# Side-chain recognition between a minibinder and a DUF4019 protein

The target is a DUF4019 domain-containing protein from the Halomonadaceae. Its binding site combines a helical surface with neighbouring loops and strands, and its partner here is an 87-residue minibinder.

Target sequence: MRKLLALCFTTLLLTLPAYAKASVQAAEAAALAWLAAVDRGEYQQAWDEASPLLQAPLSAAMLQRTISLSRRDFGAAETRRRVRVSQYTSMPGAPRGDYKEFTFQTRFENNPRVMEVVTPHLENGTWRVSGYYIE

Starting binder: MKKRIRIEIGGEGDEKVARRRPPLVEFDDIEAYELVSFVRAKDARELRRVVEEQLDRIEKDEDDSFVLRVLLLRDGGAYVGSYRRRR

Folding the sequences together gives this model.
Amino acid sequence: MRKLLALCFTTLLLTLPAYAKASVQAAEAAALAWLAAVDRGEYQQAWDEASPLLQAPLSAAMLQRTISLSRRDFGAAETRRRVRVSQYTSMPGAPRGDYKEFTFQTRFENNPRVMEVVTPHLENGTWRVSGYYIE
Amino acid sequence: MKKRIRIEIGGEGDEKVARRRPPLVEFDDIEAYELVSFVRAKDARELRRVVEEQLDRIEKDEDDSFVLRVLLLRDGGAYVGSYRRRR
């Protein structure tokens, strides 16, 4: 009986990490796709694919302006790697839901080490970027 | 000089909560920022106008760190707070 309970517990533990990993991978893919649009200067696309949370206070033109101010003089983005991921179900001052905050270390042409923070929010089964800033 | 602009979007609340709620910056850092502007926008068009005005101010300011906080309200309006890092 004790070995059967351990087998069931072990099987459950294996499936839980796999599900969590798949969720992180999906959110990261959305963040990277959004950043790729930003890096190409396709701000209308970045805005169209963003969360309503980001779309409410910003037009596409204002999104472009905000990012351009933050990236002023950096030049083109060259490489990017994830250095941190955090998950929240409730953030102060934000709607309750699933948020994954990614921190990327990004090399730009004129700034070799920039920390970009990108936060997808789960919107009806789809991860959509709700926040971006440079640390 | 780099500009760091963080836009924090919240939901649900009233004016008292909106004025008192700190930025999403960690609680220990609440003293790191001071409130510079606090405006009520009655609808979505006014919200974008107010945010644009705050971006104009931030762009002209010599300081390099700001938080623009937007608290969305159920009536379709919002509160917009602008916070500057204390020196």

In the starting complex, the binder's first strand runs past target Leu69, Thr66, Leu58, Pro57 and Leu53. Its second helix faces the target from Gln55 to Leu69, and its third strand touches target Ala56 and Pro57.

All structures and binding outcomes here are computational predictions, not measurements. Each candidate carries one mutation in the binder and is compared with the reference, the best design up to that point.

## The second helix and first strand

The first candidate has isoleucine in place of Val51, a helix residue that packs against target Met62. It is predicted to be a worse binder. Ile51 reaches target Pro57 as well as Met62, but the pose shifts, separating binder Leu55 from target Met62 and binder Val70 from target Pro57. The extra carbon seems to gain one contact at its neighbours' expense, and valine stays.

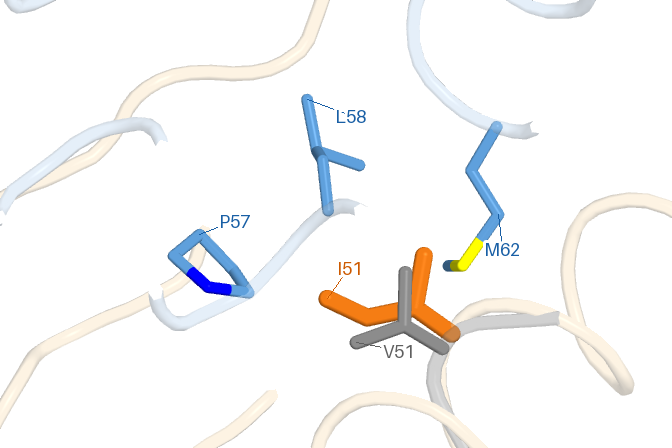
Isoleucine in place of Val51 near target Pro57, Leu58 and Met62, with the old side chain gray, the new one orange and target residues blue. Here and below, any dashes link polar atoms that lie close in one sampled model; the text counts only contacts that most of the models share.

Next comes glutamine in place of Gly11, a first-strand residue whose backbone hydrogen-bonds to that of target Gly93. By prediction, this renders the binder more potent, and the candidate becomes the reference. The pose adjusts, and Gln11 trades the backbone bond for packing against target Leu53 and Pro95. The benefit may come from that packing or from removing a flexible glycine from a strand.

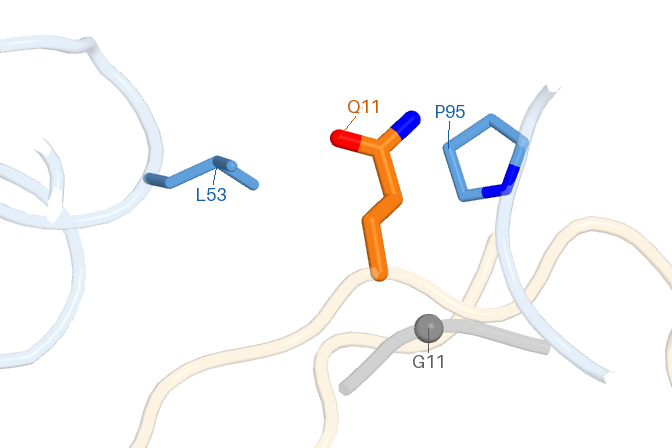
Glutamine in place of Gly11, with target Leu53 and Pro95.

Near the strand's other end, methionine is tried in place of Ile5, which rests on target Leu69. The computed result is a large loss of binding, so isoleucine is kept. Met5 forms a backbone hydrogen bond to target Ser70, but no longer packs on Leu69, and binder Lys3 loses its backbone bond with that leucine. Isoleucine branches at its beta carbon, a shape that suits strands, and may hold this segment in position better.

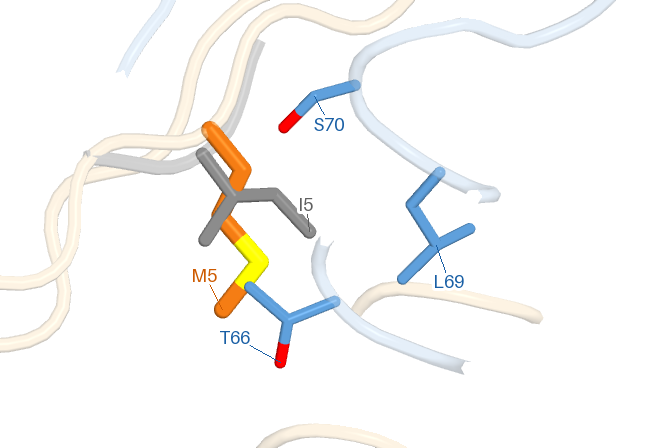
Methionine in place of Ile5, with target Thr66, Leu69 and Ser70.

Glutamate in place of Ile9 alters a side chain that lies against target Leu53, Leu54 and Pro57. The variant is predicted to be strongly affinity-lowering and is dropped. No reliable bound arrangement emerges, so its contacts cannot be described. The likely difficulty is the cost of stripping water from a carboxylate to set it among nonpolar groups.

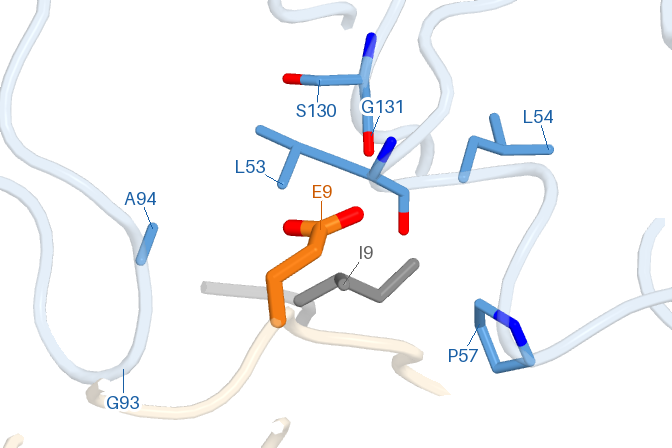
Glutamate in place of Ile9, with target residues including Leu53, Leu54 and Pro57.

Another candidate puts serine in place of Arg6, which lies against target Tyr133. The modelled effect on binding is highly unfavorable, and arginine remains. Ser6 scarcely reaches the ring. Although binder Val25 now touches it, the backbone bond from binder Lys3 to target Leu69 is lost, as is packing at target Ala56 and Leu58. Arginine's long chain and flat, charged tip can cover an aromatic ring in a way serine probably cannot.

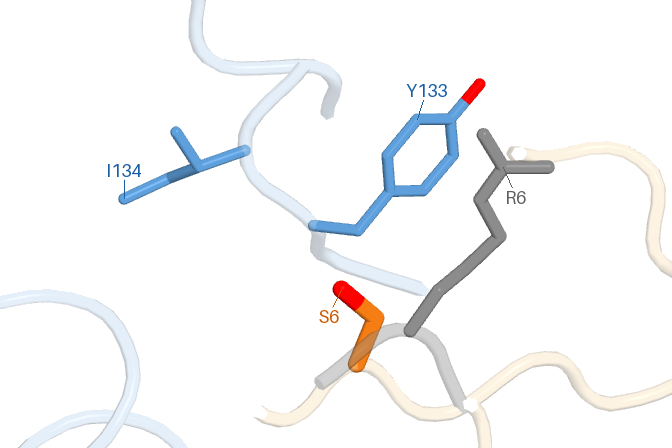
Serine in place of Arg6, with target Tyr133 and Ile134.

Valine in place of Gln11 revisits the position that now contacts target Leu53 and Pro95. This variant shows essentially unchanged predicted binding, and the reference keeps glutamine. Val11 only grazes Leu53, so glutamine's particular contacts appear dispensable. What the two residues share may be a backbone less flexible than glycine's.

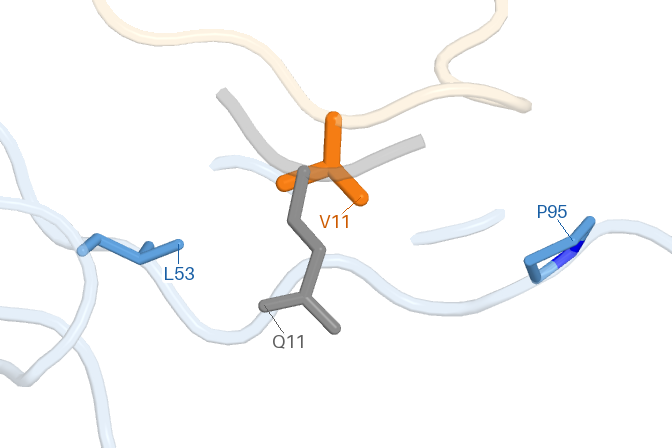
Valine in place of Gln11, with target Leu53 and Pro95.

## The third strand and second helix

Threonine in place of Leu71 changes a third-strand residue with no persistent target contact. The prediction is a much worse binder, and the mutation is discarded. Thr71 makes no lasting contact either, but binder Arg48 loses its packing on target Leu58. The contacts explain little here, though a smaller, more polar residue may weaken the fold that supports the interface.

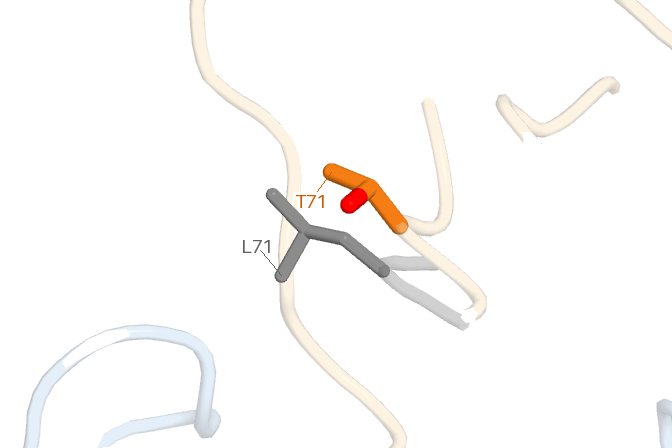
Threonine in place of Leu71, with no target residue close enough to draw.

On the helix, methionine is put in place of Arg48, which hydrogen-bonds to the backbone of target Gln55 and Ala56 and packs on Leu58. This is expected to make the binder far less potent, so arginine stays. Met48 packs against target Leu58, Ser59 and Met62, but has no side-chain donor for backbone carbonyls. Broader nonpolar contact apparently cannot replace those hydrogen bonds.

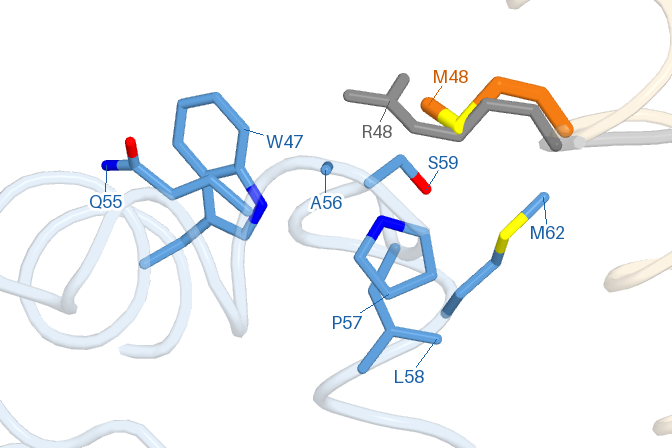
Methionine in place of Arg48, with target residues including Gln55, Ala56, Leu58, Ser59 and Met62.

Phenylalanine in place of Leu55 enlarges a helix residue that only brushes target Met62, Arg65 and Thr66. The computed change is a loss of binding, and leucine is retained. The ring does pack against Met62 and Thr66, so the new contacts do not explain the result. A rigid aromatic group may fit less comfortably between the two helices.

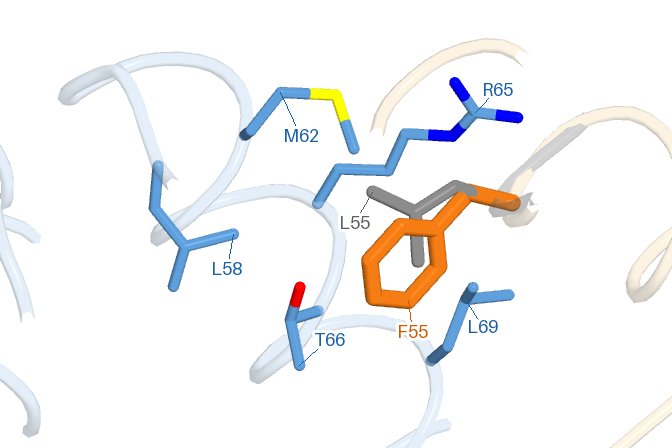
Phenylalanine in place of Leu55, with target Leu58, Met62, Arg65, Thr66 and Leu69.

Valine is then tried in place of Arg48, the residue bonded to the backbone of target Gln55 and Ala56 and lying against Leu58. It is modelled as sharply affinity-lowering and is set aside. The complex has no dependable pose to inspect. Like methionine, valine lacks side-chain hydrogen-bond donors, and it is also much shorter than arginine, so this position probably needs a donor with reach.

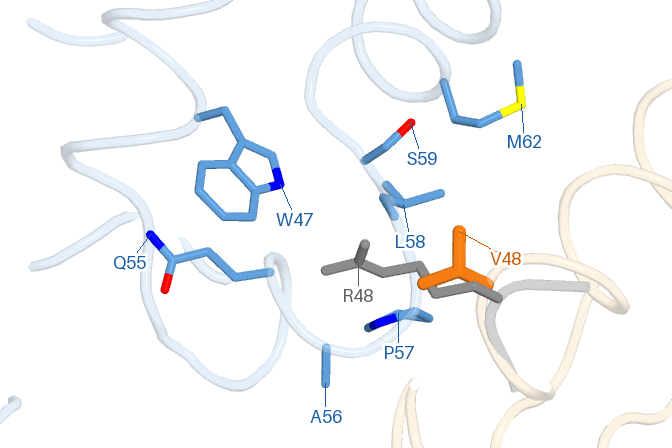
Valine in place of Arg48, with target residues including Gln55, Ala56 and Leu58.

Back on the third strand, tyrosine in place of Val70 alters a contact with target Pro57. The predicted effect on binding is very unfavorable, and valine stays. Tyr70 still touches the proline and adds a hydrogen bond to the backbone of target Leu53. However, binder Ile9 leaves Pro57, and binder Lys3 loses its backbone bond with target Leu69. The bulky ring appears to displace the first strand.

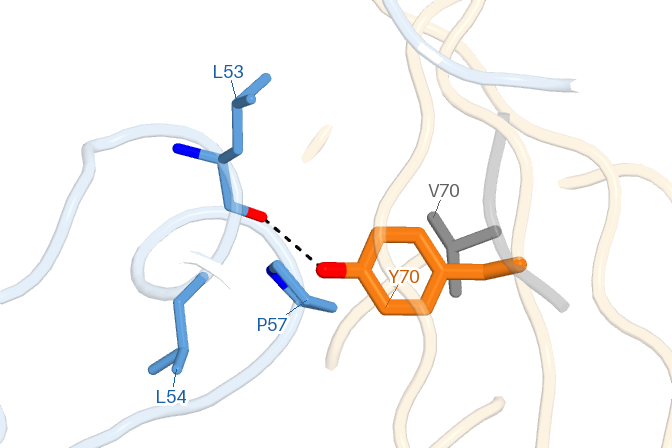
Tyrosine in place of Val70, with target Leu53, Leu54 and Pro57.

## The loops and the amino-terminal segment

Leucine in place of Pro23 changes a loop residue that has no sustained contact with the target. The variant shows improved binding in the prediction and becomes the reference, with Gln11 carried along. Leu23 also makes no steady contact, but the pose moves and binder Asp14 meets target Ser90. The effect is presumably indirect, perhaps because the loop settles differently without proline's backbone constraint.

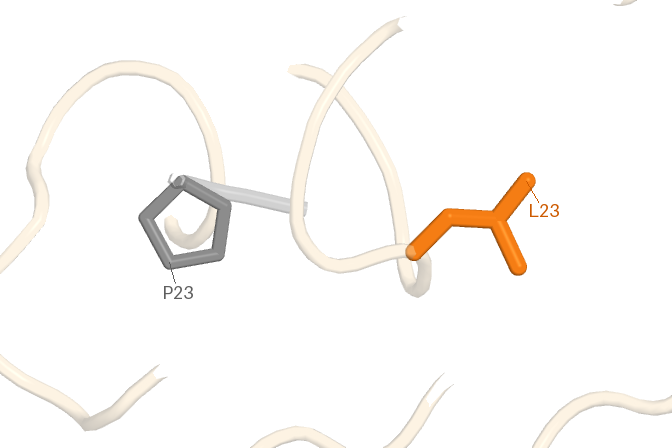
Leucine in place of Pro23, with the old binder laid onto the new pose and no target residue near enough to draw.

Tryptophan in place of Lys3 alters a loop residue that packs on target Leu69 and makes backbone hydrogen bonds with Leu69 and Ser70. It is predicted to be a far worse binder, and lysine is kept. The pose shifts, leaving Trp3 without those contacts and in only glancing touch with target Ile134. Backbone bonds evidently can depend on the side chain, and the large indole may not fit where lysine lies.

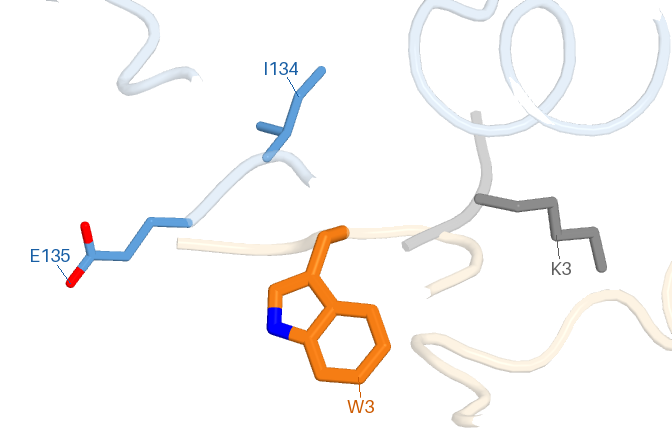
Tryptophan in place of Lys3, with target Ile134 and Glu135 and the old binder laid onto the new pose.

One residue along, histidine is put in place of Arg4, which packs against target Glu135. The calculation suggests a much less potent binder, so arginine remains. His4 makes only faint contact with target Ile134 and Glu135, while binder Gln11 moves from target Leu53 toward Gly93 and Pro95. Shorter and mostly uncharged, histidine is probably a poorer partner for the target's acidic end.

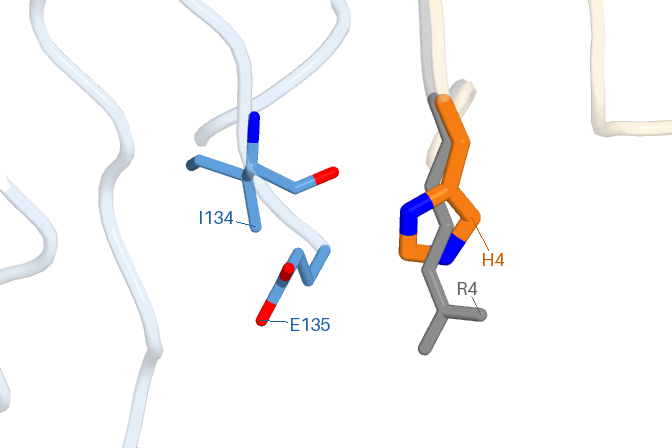
Histidine in place of Arg4, with target Ile134 and Glu135.

Leucine in place of Ile5 exchanges one isomer for another at a position now touching target Thr66 and Leu69. The modelled outcome is a large loss of binding, and isoleucine again stays. Leu5 keeps both contacts, but the pose shifts. As with methionine, a backbone bond to target Ser70 appears while the one between binder Lys3 and target Leu69 disappears. Neither replacement is beta-branched, suggesting that shape matters here beyond hydrophobicity.

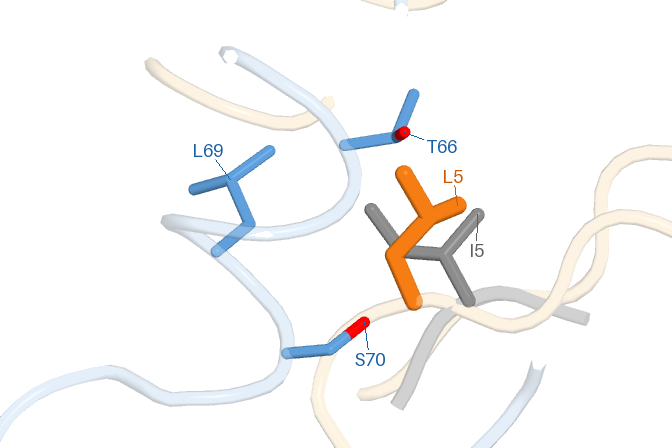
Leucine in place of Ile5, with target Thr66, Leu69 and Ser70.

In the first helix, tyrosine in place of Glu15 changes a residue that just skims target Pro92. The variant is predicted to be roughly affinity-preserving, and the reference stands. Tyr15 touches target Ser90 only lightly, and binder Asp14 loses its contact there. This rim of the interface seems to contribute little.

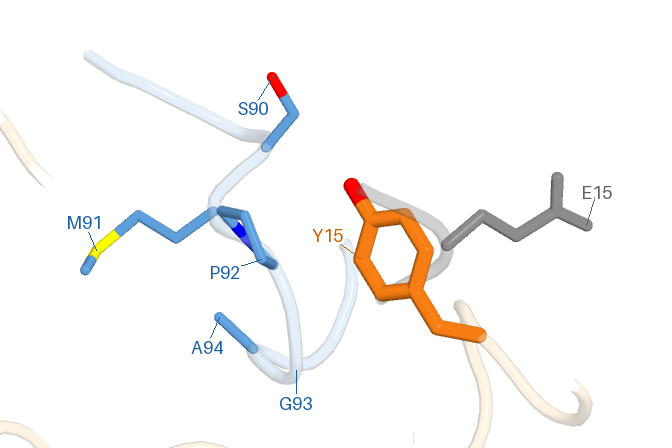
Tyrosine in place of Glu15, beside the target stretch from Ser90 to Ala94.

Arginine in place of Lys3 keeps the charge of the residue that packs on target Leu69 and bonds through its backbone to Leu69 and Ser70. The computed effect on binding is strongly unfavorable, so lysine remains. In a shifted pose, Arg3 gives up those contacts and sits near the like charge of target Arg72, while binder Lys2 leaves target Phe74. Repulsion may contribute, but the tryptophan result suggests that lysine's slender shape also matters.

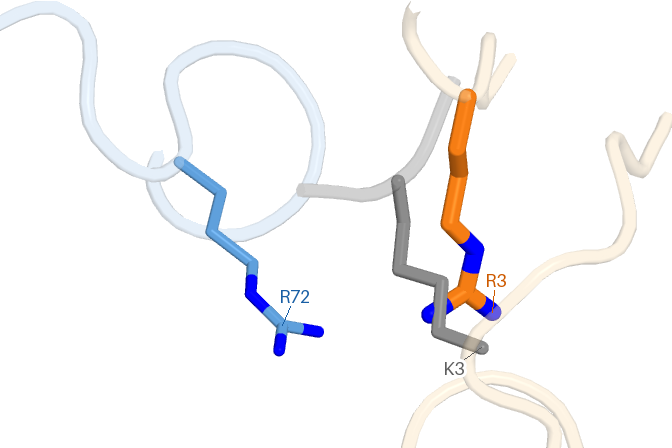
Arginine in place of Lys3, with target Arg72 and the old binder laid onto the new pose.

## Contacts at target Pro57 and Phe74

Methionine in place of Leu47 alters a second-helix residue that rests on target Ala56 and Pro57. The variant shows reduced predicted binding and is not kept. Met47 preserves both contacts, but the pose changes and neighbouring binder Arg48 stops packing on target Leu58 and Ser59. Leucine's more compact shape may help to seat that arginine.

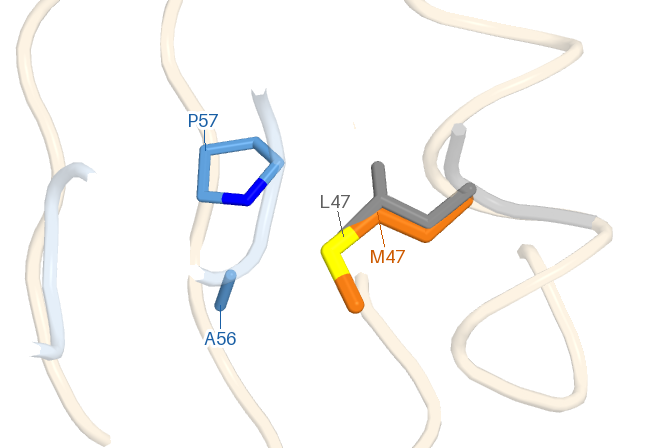
Methionine in place of Leu47, with target Ala56 and Pro57.

Serine in place of Lys2 shortens a loop residue that lies against target Phe74. It is predicted to be a better binder and becomes the reference. Ser2 still touches Phe74, while binder Leu55 exchanges a backbone bond to target Arg65 for packing against it, and binder Glu52 leaves target Met62. These changes offer no clear explanation, although removing a positive charge near target Arg72 may help.

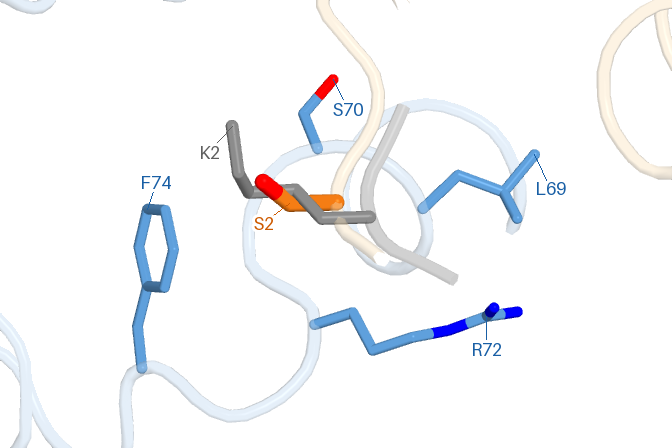
Serine in place of Lys2, with target Leu69, Ser70, Arg72 and Phe74.

## The assembled interface

The best design overall has serine in place of Lys2, glutamine in place of Gly11 and leucine in place of Pro23. It is predicted to bind far better than the starting design, and its interface is modelled with confidence.

Final binder: MSKRIRIEIGQEGDEKVARRRPLLVEFDDIEAYELVSFVRAKDARELRRVVEEQLDRIEKDEDDSFVLRVLLLRDGGAYVGSYRRRR

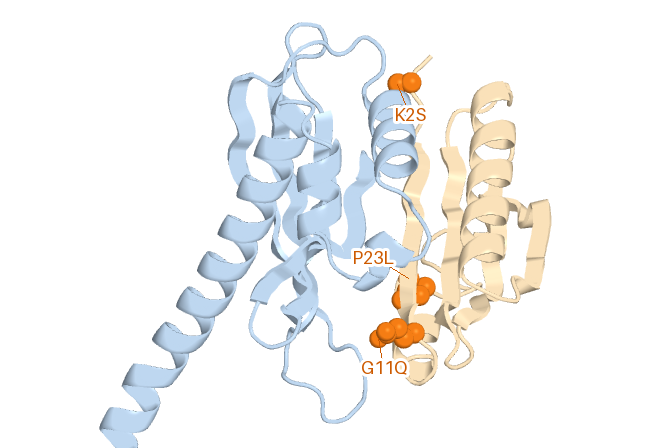
The whole final complex, with the target pale blue, the binder pale orange and the side chains that differ from the start as orange spheres.

## What the target asks of a binder

The predictions favor closely fitted aliphatic side chains over the target's nonpolar surface. Binder Ile9, Leu47 and Val70 gather around target Pro57, binder Val51 and Leu55 cover target Met62, and beta-branched binder Ile5 meets target Thr66 and Leu69. Binder Leu71 appears to support the interface indirectly.

Among polar residues, they favor binder Arg48 for bonding to the backbone of target Gln55 and Ala56, binder Arg6 against target Tyr133, and binder Arg4 at target Glu135. Binder Lys3 is preferred beside target Leu69 and Ser70, and every candidate that loses its backbone bond to Leu69 is predicted to bind far worse. Binder Asp56 and Glu59 form salt bridges with target Arg65, and Glu59 another with Arg72, but neither position has been varied.

The modelled gains come from the margins of the binder: serine at position 2, glutamine (or about equally valine) at 11, and leucine at 23. The predictions argue against putting a charge at position 9, adding bulk at 3, 51, 55 or 70, and replacing the arginines at 4, 6 or 48. They also advise caution with seemingly conservative swaps at 5 and 47, since keeping or adding a local contact can still dislodge others nearby.